Shaping a minibinder against a CHY-type domain protein

Our target is a CHY-type domain-containing protein from Corynebacterium, or possibly one domain of it. The site combines a short helical stretch, offering proline, glycine, leucine and histidine, with neighboring loops rich in polar and charged side chains.

Here is the target: MRGVAVDKQGRCSHYNSQRDVVANRCATCGTWWACYRCHDELADHPFGRMPLGELAAMCGVCGHEMTYAQYSARPQCPGCGHPFNPGCSLHAHLYFEVD

And here is our starting binder, 94 residues long: LIEEFIRVQDKVRRLSKKKREELKKLMRRATIANVKGMTEQETRNFVDDFLDLVIKSPREKLGRRIRFLINNSPVFTEKLLSDFLKAIKEVINQ

The predicted pose of the binder on its target:
């Protein structure tokens, strides 16, 4: 997992509340990133949005990988139950091919 | 409701830094009133990210992105978005 000042559970300098534990996969580089702003600061390419149906989100608490549908279906990790930040829905168009 | 966000987009884009900060304060109050369980930092990020979505979305995509939020995120109720729009109108009419 890459990012700026990333902790062991995927929180970064941009999003560091207890619920900010979701990492996203860039389709261009294949790397897991703590957030899109981390990618903008460190990467040399635009964030590659993941196709629906691909494993594209990961819970930083337990490492459970999810498709967008699995990630968005509930407000917590289906693997460990850790709550997700509900504001992350504002970023779906940046991470996933929704629309 | 969604059409009203599209209608005000240009005016929101043109707000001064001072008026934009005033708008953020109003939107944070609306978020606290409508959405339970957010920390102060989560509320600030939520408002900043929503306002970024309004400002940075191409005019032709803004409506679909707001509709997506309504359909796919339980925190984006019509009441919250109506209160956000009220805050926007209050600031742009000063």
């Amino acid at each position: 997992m890459r990012g700026v000042a990333v902790d062991k559970q995927g929180r970064c300098s941009h999003y560091n509340s207890q619920r900010d534990v979701v990492a996203n996969r860039c389709a261009t580089c294949g790397t897991w990133w703590a957030c899109y702003r981390c990618h903008d600061e460190l990467a040399d390419h635009p964030f590659g949005r993941m196709p629906l149906g691909e494993l594209a989100a990961m819970c930083g608490v337990c490492g459970h990988e999810m498709t967008y549908a699995q990630y968005s279906a509930r407000p917590q990790c289906p693997g460990c139950g850790h709550p997700f930040n509900p504001g992350c829905s504002l970023h779906a168009h940046l991470y996933f091919e929704v629309d | 409701l969604i059409e009203e966000f599209i209608r005000v987009q240009d005016k929101v884009r043109r707000l001064s830094k001072k008026k934009r900060e005033e708008l953020k304060k109003l939107m944070r109050r609306a978020t606290i009133a409508n959405v339970k369980g957010m920390t102060e930092q989560e509320t600030r990020n939520f408002v900043d990210d929503f306002l970024d979505l309004v400002i940075k979305s191409p005019r032709e995509k803004l409506g679909r992105r707001i509709r997506f939020l309504i359909n796919n995120s339980p925190v984006f109720t019509e009441k919250l978005l109506s209160d956000f729009l009220k805050a926007i109108k209050e600031v742009i009419n000063q």

Every structure and outcome we discuss is computed, and none comes from an experiment.

The binder begins with helix 3 across the site, where its F46, D49 and F50 gather around target L90 and its E42 reaches target S17 and R19. Helix 4 and the following loop cover target residues from P86 to V98. Each round edits the best design so far, the incumbent, and edits carry forward only when the variant takes its place. Edited positions always belong to the binder.

Round 1. We begin with F46->W + F76->L. F46, in helix 3, rests on target G87 and L90, and loop residue F76 also meets that leucine. Predicted binding is essentially unchanged, so the incumbent stays. Tryptophan keeps the same partners, while L76 and binder F50 lose hold of target L90. Position 46 seems to have room for a larger ring.

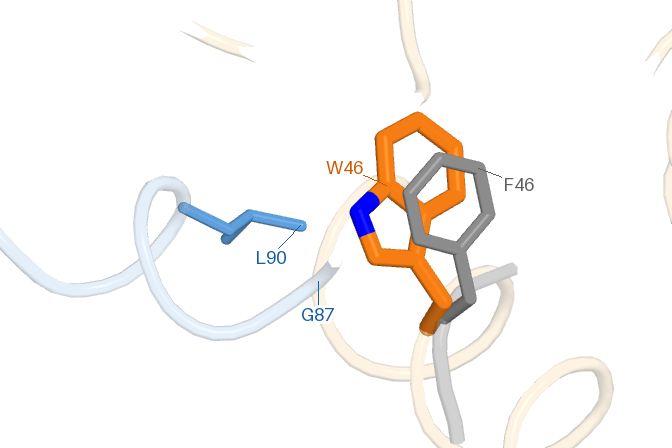
F46->W beside target G87 and L90, with the old side chain in gray, the new one in orange and target residues in blue. Here and below, any dashes link polar atoms that lie close in one sampled model; only those that persist from model to model count as bonds in the text.

Round 2. Next comes A30->V + D48->E, in helices 2 and 3, where neither residue steadily touches the target. The calculation has no real preference, and we keep the incumbent. The replacements also make no lasting contact, which probably explains the indifference.

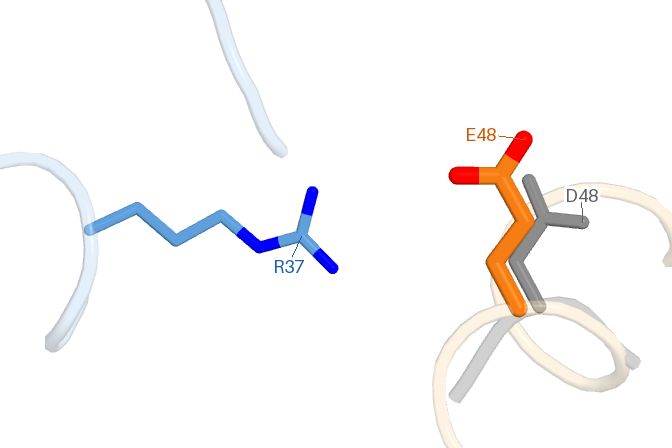
D48->E, shown with target R37.

Round 3. Consider N72->T + V75->I. N72, in helix 4, has no regular partner, and V75, in the following loop, lies against target P86. The pair is predicted to strengthen binding and gives us a new incumbent. T72 gains no steady contact, and I75 stays on the proline. A larger hydrophobic group may cover that ring better, though we cannot separate the edits.

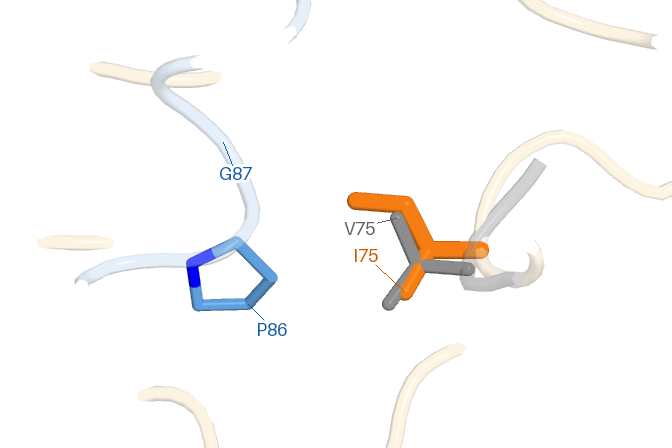
V75->I beside target P86 and G87.

Round 4. Now take M38->H + E42->Q. Loop residue M38 grazes target R19, P86 and G87. E42, in helix 3, hydrogen-bonds to target S17, touches N85 and forms a salt bridge with R19. Predicted binding is reduced. H38 finds no steady partner, Q42 only brushes S17, and binder G37 loses its backbone hydrogen bond to R19. Removing the charge opposite that arginine is a plausible cause.

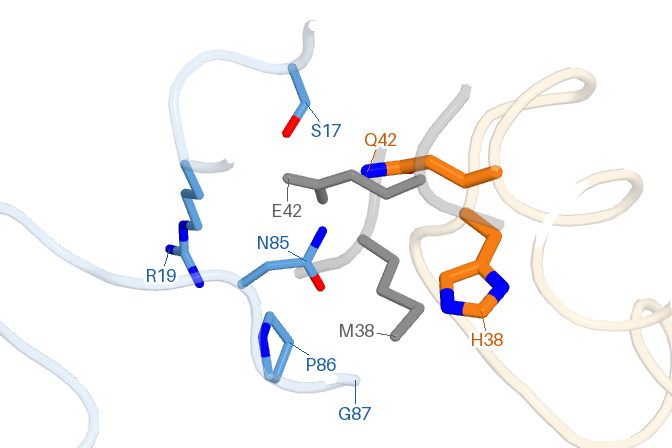
M38->H + E42->Q with target S17, R19, N85 and P86.

Round 5. In V35->E + F68->H, the loop valine has no steady contact, while F68, in helix 4, leans on target A92 and V98. Predicted binding is about the same, and neither edit is kept. H68 retains V98 and hydrogen-bonds to target Y68, perhaps trading some nonpolar contact for a polar one of similar worth.

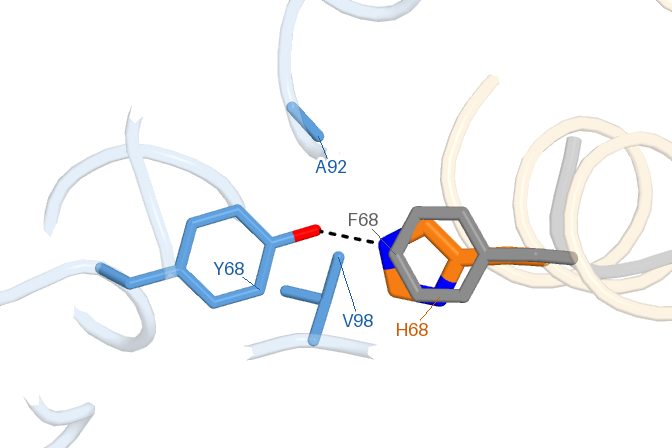
Binder F68->H among target Y68, A92 and V98.

Round 6. We turn to M38->F + F68->L. The methionine skims target R19, P86 and G87, and the phenylalanine meets target A92 and V98. This variant is favored by the calculation and becomes the incumbent. F38 settles on P86, while L68 keeps V98. Aromatic rings often sit well against proline, which may outweigh losing the link from binder D52 to target R37, but either edit could supply the gain.

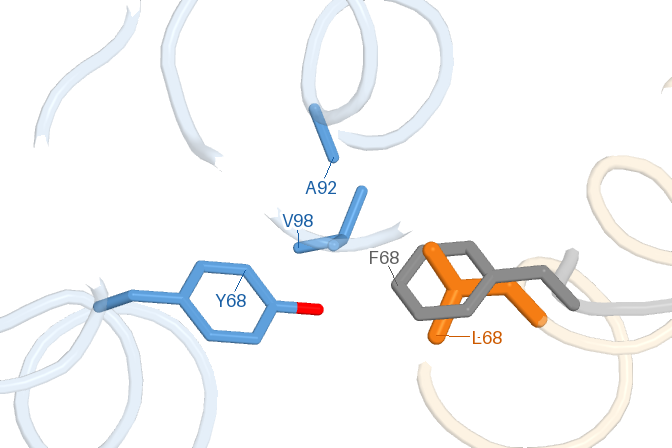
Binder F68->L among target Y68, A92 and V98.

Round 7. Our edits are F46->M + I70->L. F46 covers target G87 and L90, and I70, in helix 4, has no consistent target contact. Predicted binding is sharply reduced. M46 holds L90 but gives up G87, and L70 remains unengaged. Glycine leaves its backbone exposed, and a flat ring probably covers that surface better than a flexible chain.

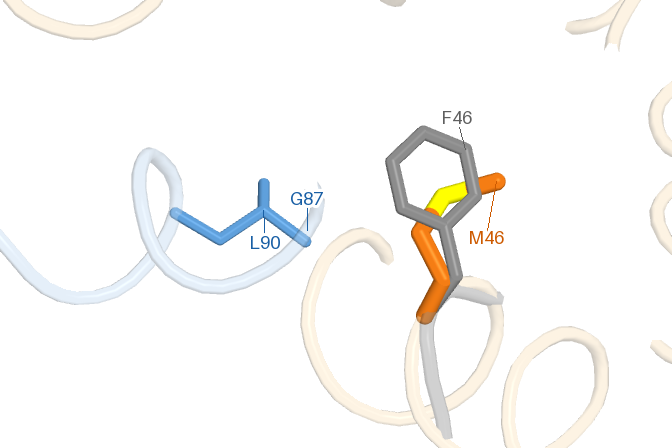
F46->M beside target G87 and L90.

Round 8. Next is K61->Y + F76->N. K61, in helix 4, sits near the like charge of target R49, and F76 touches target L90. The pair is strongly disfavored by the calculation. Y61 reaches target D99, but N76 and binder D49 both lose L90. Leucine at 76 also lost that contact in round 1 with little net effect, so the trouble may be asparagine's polarity or the new tyrosine.

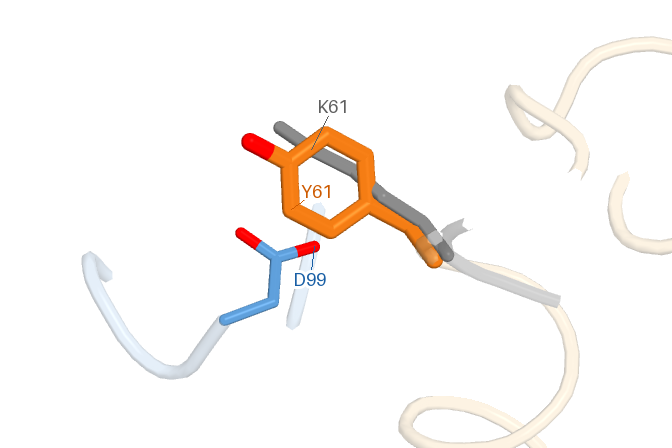
K61->Y beside target D99.

Round 9. Take R29->K + F46->M. R29, in helix 2, has no steady partner on the target, while F46 lies over target G87 and L90. The edits are predicted to weaken binding. K29 adds no contact, and M46 again leaves G87. Two losses with different companions point toward the methionine, although the contacts do not explain why this one is smaller.

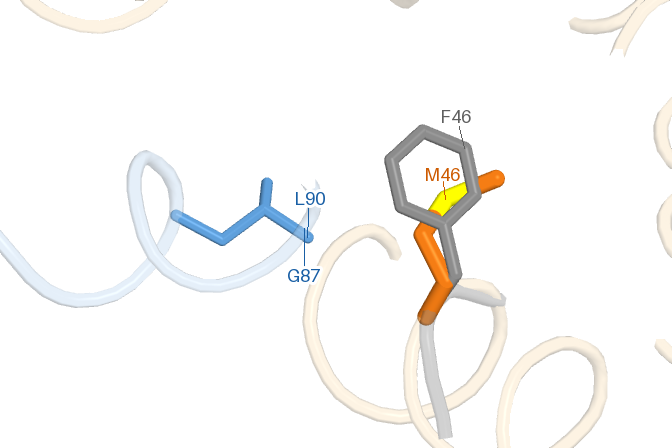
F46->M, shown with target G87 and L90.

Round 10. We try T31->I + F38->L, changing a helix 2 residue with no regular contact and the ring that rests on target P86. This is predicted to destabilize the complex substantially. I31 stays unengaged, and L38 leaves the proline, merely grazing target R19. Hydrophobicity alone may be insufficient at 38, though the helix 2 edit could contribute.

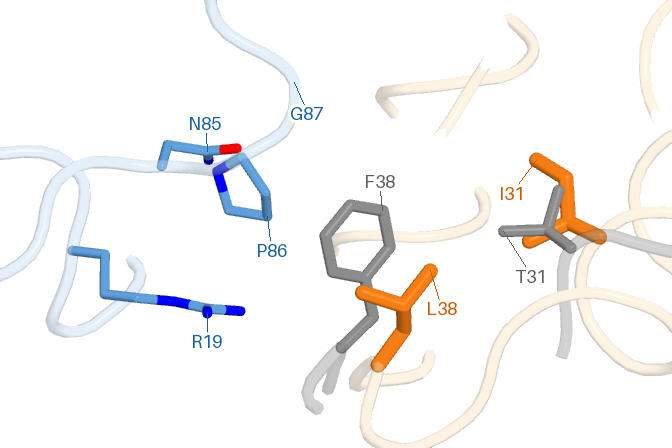
T31->I + F38->L with target R19, N85, P86 and G87.

Round 11. In L68->Q + I75->R, the outgoing side chains touch target V98 and P86, respectively. Predicted binding falls steeply. Notice that both replacements still reach the same partners. The likely problem is chemistry, since polar or charged groups pay to shed water and get little back from a nonpolar surface.

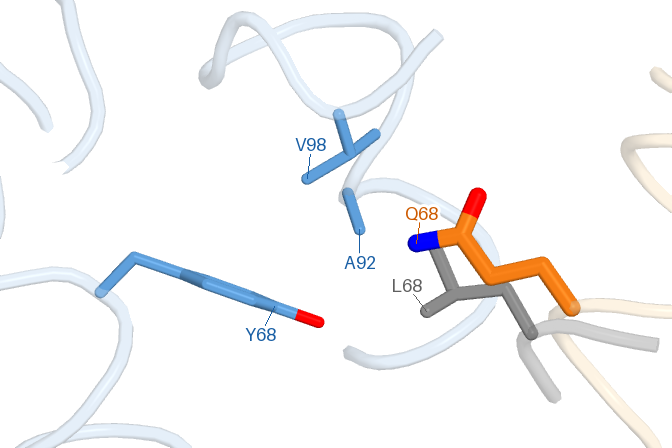
Binder L68->Q among target Y68, A92 and V98.

Round 12. Now we have D52->Q + I75->H. D52, in helix 3, just brushes target Y36, and I75 sits on target P86. The calculation strongly disfavors the variant. Q52 has no steady contact, while H75 remains on the proline. Together with round 11, this suggests that position 75 prefers an aliphatic side chain, though neither round isolates it.

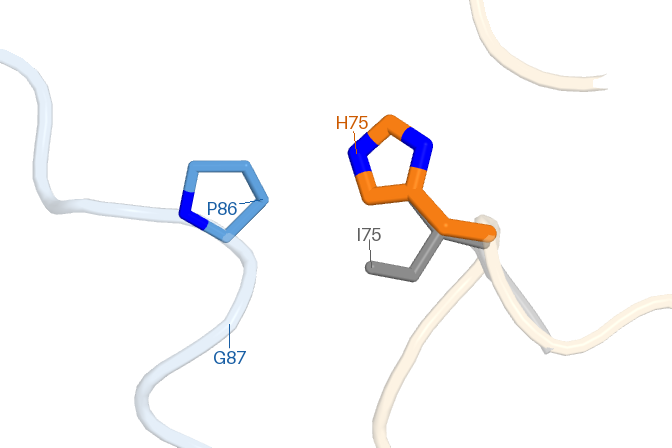
I75->H beside target P86 and G87.

Round 13. Consider F38->E + R65->S. F38 meets target P86, while R65, in helix 4, lies along target H93 and forms a salt bridge with D99. The pair is predicted to weaken binding greatly. E38 only skims target R19, S65 hardly reaches H93, and binder G37 loses its hydrogen bond. Binder K61 picks up D99, apparently too little to repay the lost packing.

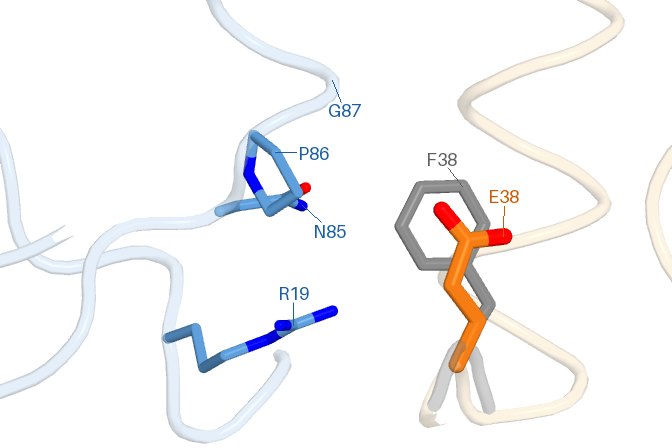
F38->E with target R19, N85, P86 and G87.

Round 14. The edits here are D49->W + L69->S. D49, in helix 3, hydrogen-bonds to target Y15 and H91 and touches L90. L69, in helix 4, contacts target S89 and L90. Predicted binding is greatly reduced. The binder can no longer be placed reliably, so we cannot describe new contacts. Plausibly, tryptophan disrupts a snug polar arrangement while serine removes hydrophobic support.

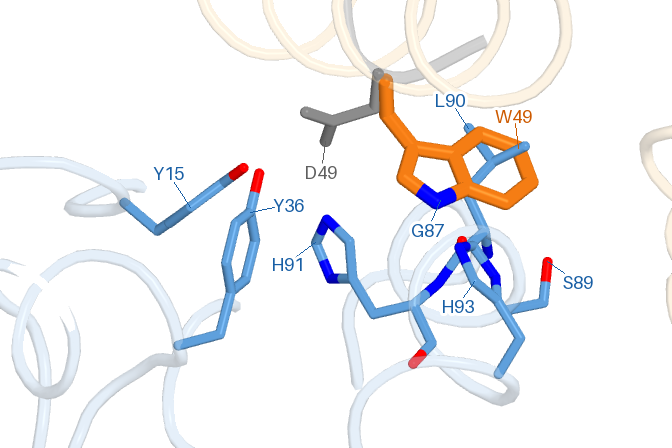
D49->W, laid onto the earlier design's pose, with target Y15, L90, H91 and their neighbors.

Round 15. We move to M27->I + L53->F. M27, in helix 2, has no lasting target contact, and L53, in helix 3, touches target H93. The variant is predicted to stabilize the complex, and it becomes the incumbent. F53 spans target H93 and L90, and binder D52 regains its salt bridge with target R37. The broader ring probably fills the interface better, although I27, still without a contact, might help through the fold.

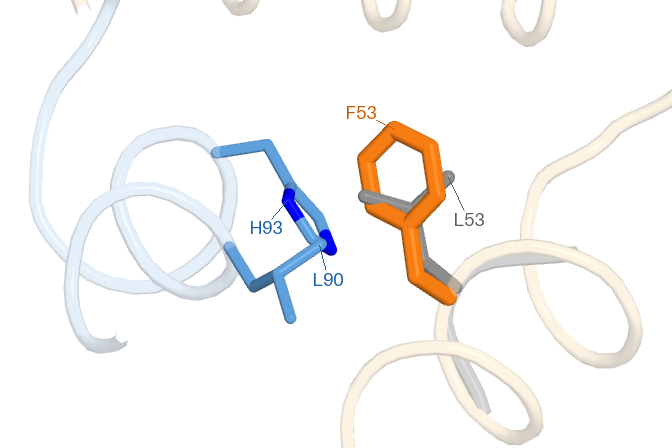
L53->F beside target L90 and H93.

Round 16. With T72->N + I75->V, we restore two starting residues. T72 lightly touches target Y68 and S72, and I75 rests on target P86. The reversal is disfavored by the calculation. Both replacements keep those partners, so the contacts alone offer no explanation. The result does agree with round 3, and isoleucine's extra carbon may matter.

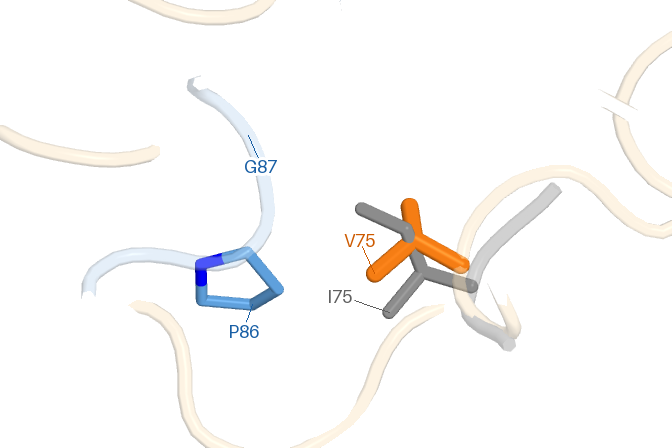
I75->V beside target P86 and G87.

Round 17. Next comes E42->V + R65->Y. E42 engages target S17 and R19, and R65 engages target H93 and D99. Predicted binding drops markedly. V42 only grazes target S17 and N85, and binder G37 loses its bond to R19. Y65 keeps H93 and hydrogen-bonds to D99. Each edit removes a salt bridge, and the neutral replacements apparently cannot compensate.

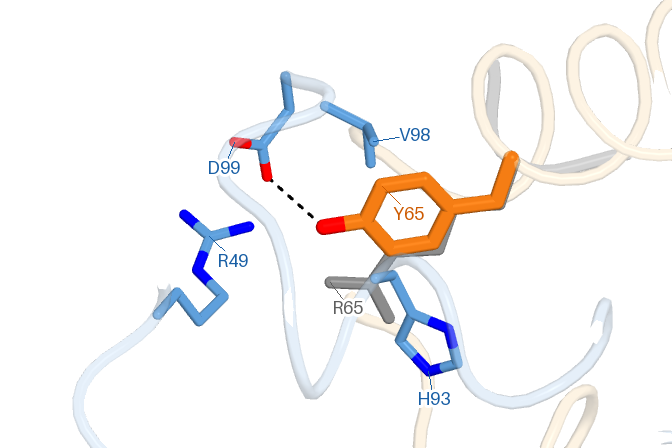
R65->Y with target R49, H93, V98 and D99.

Round 18. Take D52->P + K61->Q. D52 pairs with target R37, while K61 lies near the positive target R49. These edits are predicted to destabilize the complex. Q61 removes the like-charge encounter and brushes target D99, but P52 loses the salt bridge. Since that bridge vanished in rounds 1 and 6 without a net penalty, proline distorting helix 3 may matter more.

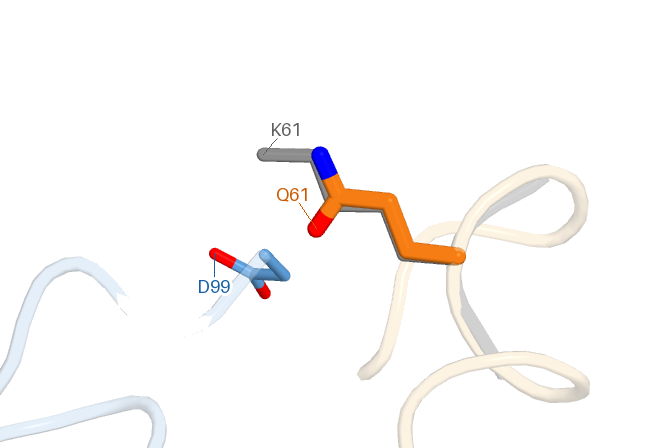
K61->Q beside target D99.

Round 19. We try R65->Y + L68->F, where the arginine contacts target H93 and D99 and the leucine touches target V98. Predicted binding is reduced. Y65 lies against H93 and V98, and F68 spreads across target L52, Y68, A92 and V98. The wider contact may fail to repay the lost salt bridge to D99, or two neighboring rings may crowd each other.

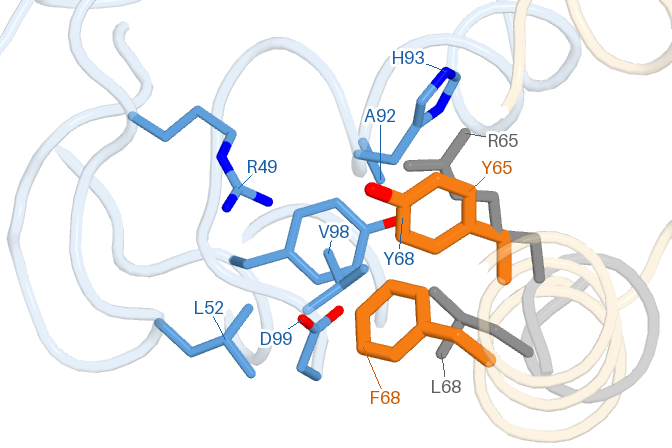
Binder R65->Y + L68->F with target L52, Y68, A92, H93, V98 and D99.

The overall best is the round 15 design, carrying M27->I + M38->F + L53->F + F68->L + N72->T + V75->I. Its predicted binding is greatly improved over the start, and its interface is modelled with confidence.

Here is its sequence: LIEEFIRVQDKVRRLSKKKREELKKLIRRATIANVKGFTEQETRNFVDDFLDFVIKSPREKLGRRIRLLINTSPIFTEKLLSDFLKAIKEVINQ

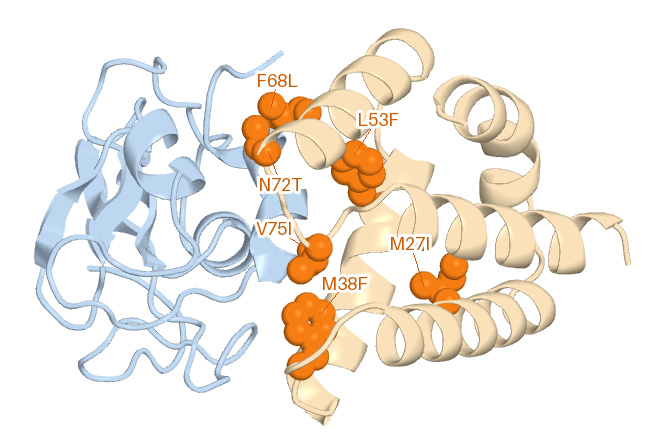
The whole final complex, with the target in pale blue, the binder in pale orange and side chains that differ from the start as orange spheres.

So what does this target want? The predictions favor a hydrophobic cover over target P86, G87 and L90. The binder supplies it with aromatic rings at 38, 46 and 53 and isoleucine at 75, supported by F50, L69 and F76. At the edge, a leucine at 68 appears sufficient against target V98. Because the edits came in pairs, these individual preferences remain inferences.

Around that cover, the predictions favor matched polar partners. Binder D49 hydrogen-bonds to target Y15 and H91, and joins binder D52 opposite target R37. An acid at binder 42 and the backbone of binder G37 hold target R19, while an arginine at binder 65 spans target H93 and D99.

The calculations argue against giving up the rings at binder 38 and 46, placing polar residues at 75 or 76, removing the charges at 42 and 65, putting proline in helix 3, or combining bulk at 49 with a small polar residue at 69. What they favor is a side chain whose chemistry suits the surface beneath it, even over one that touches more of the target.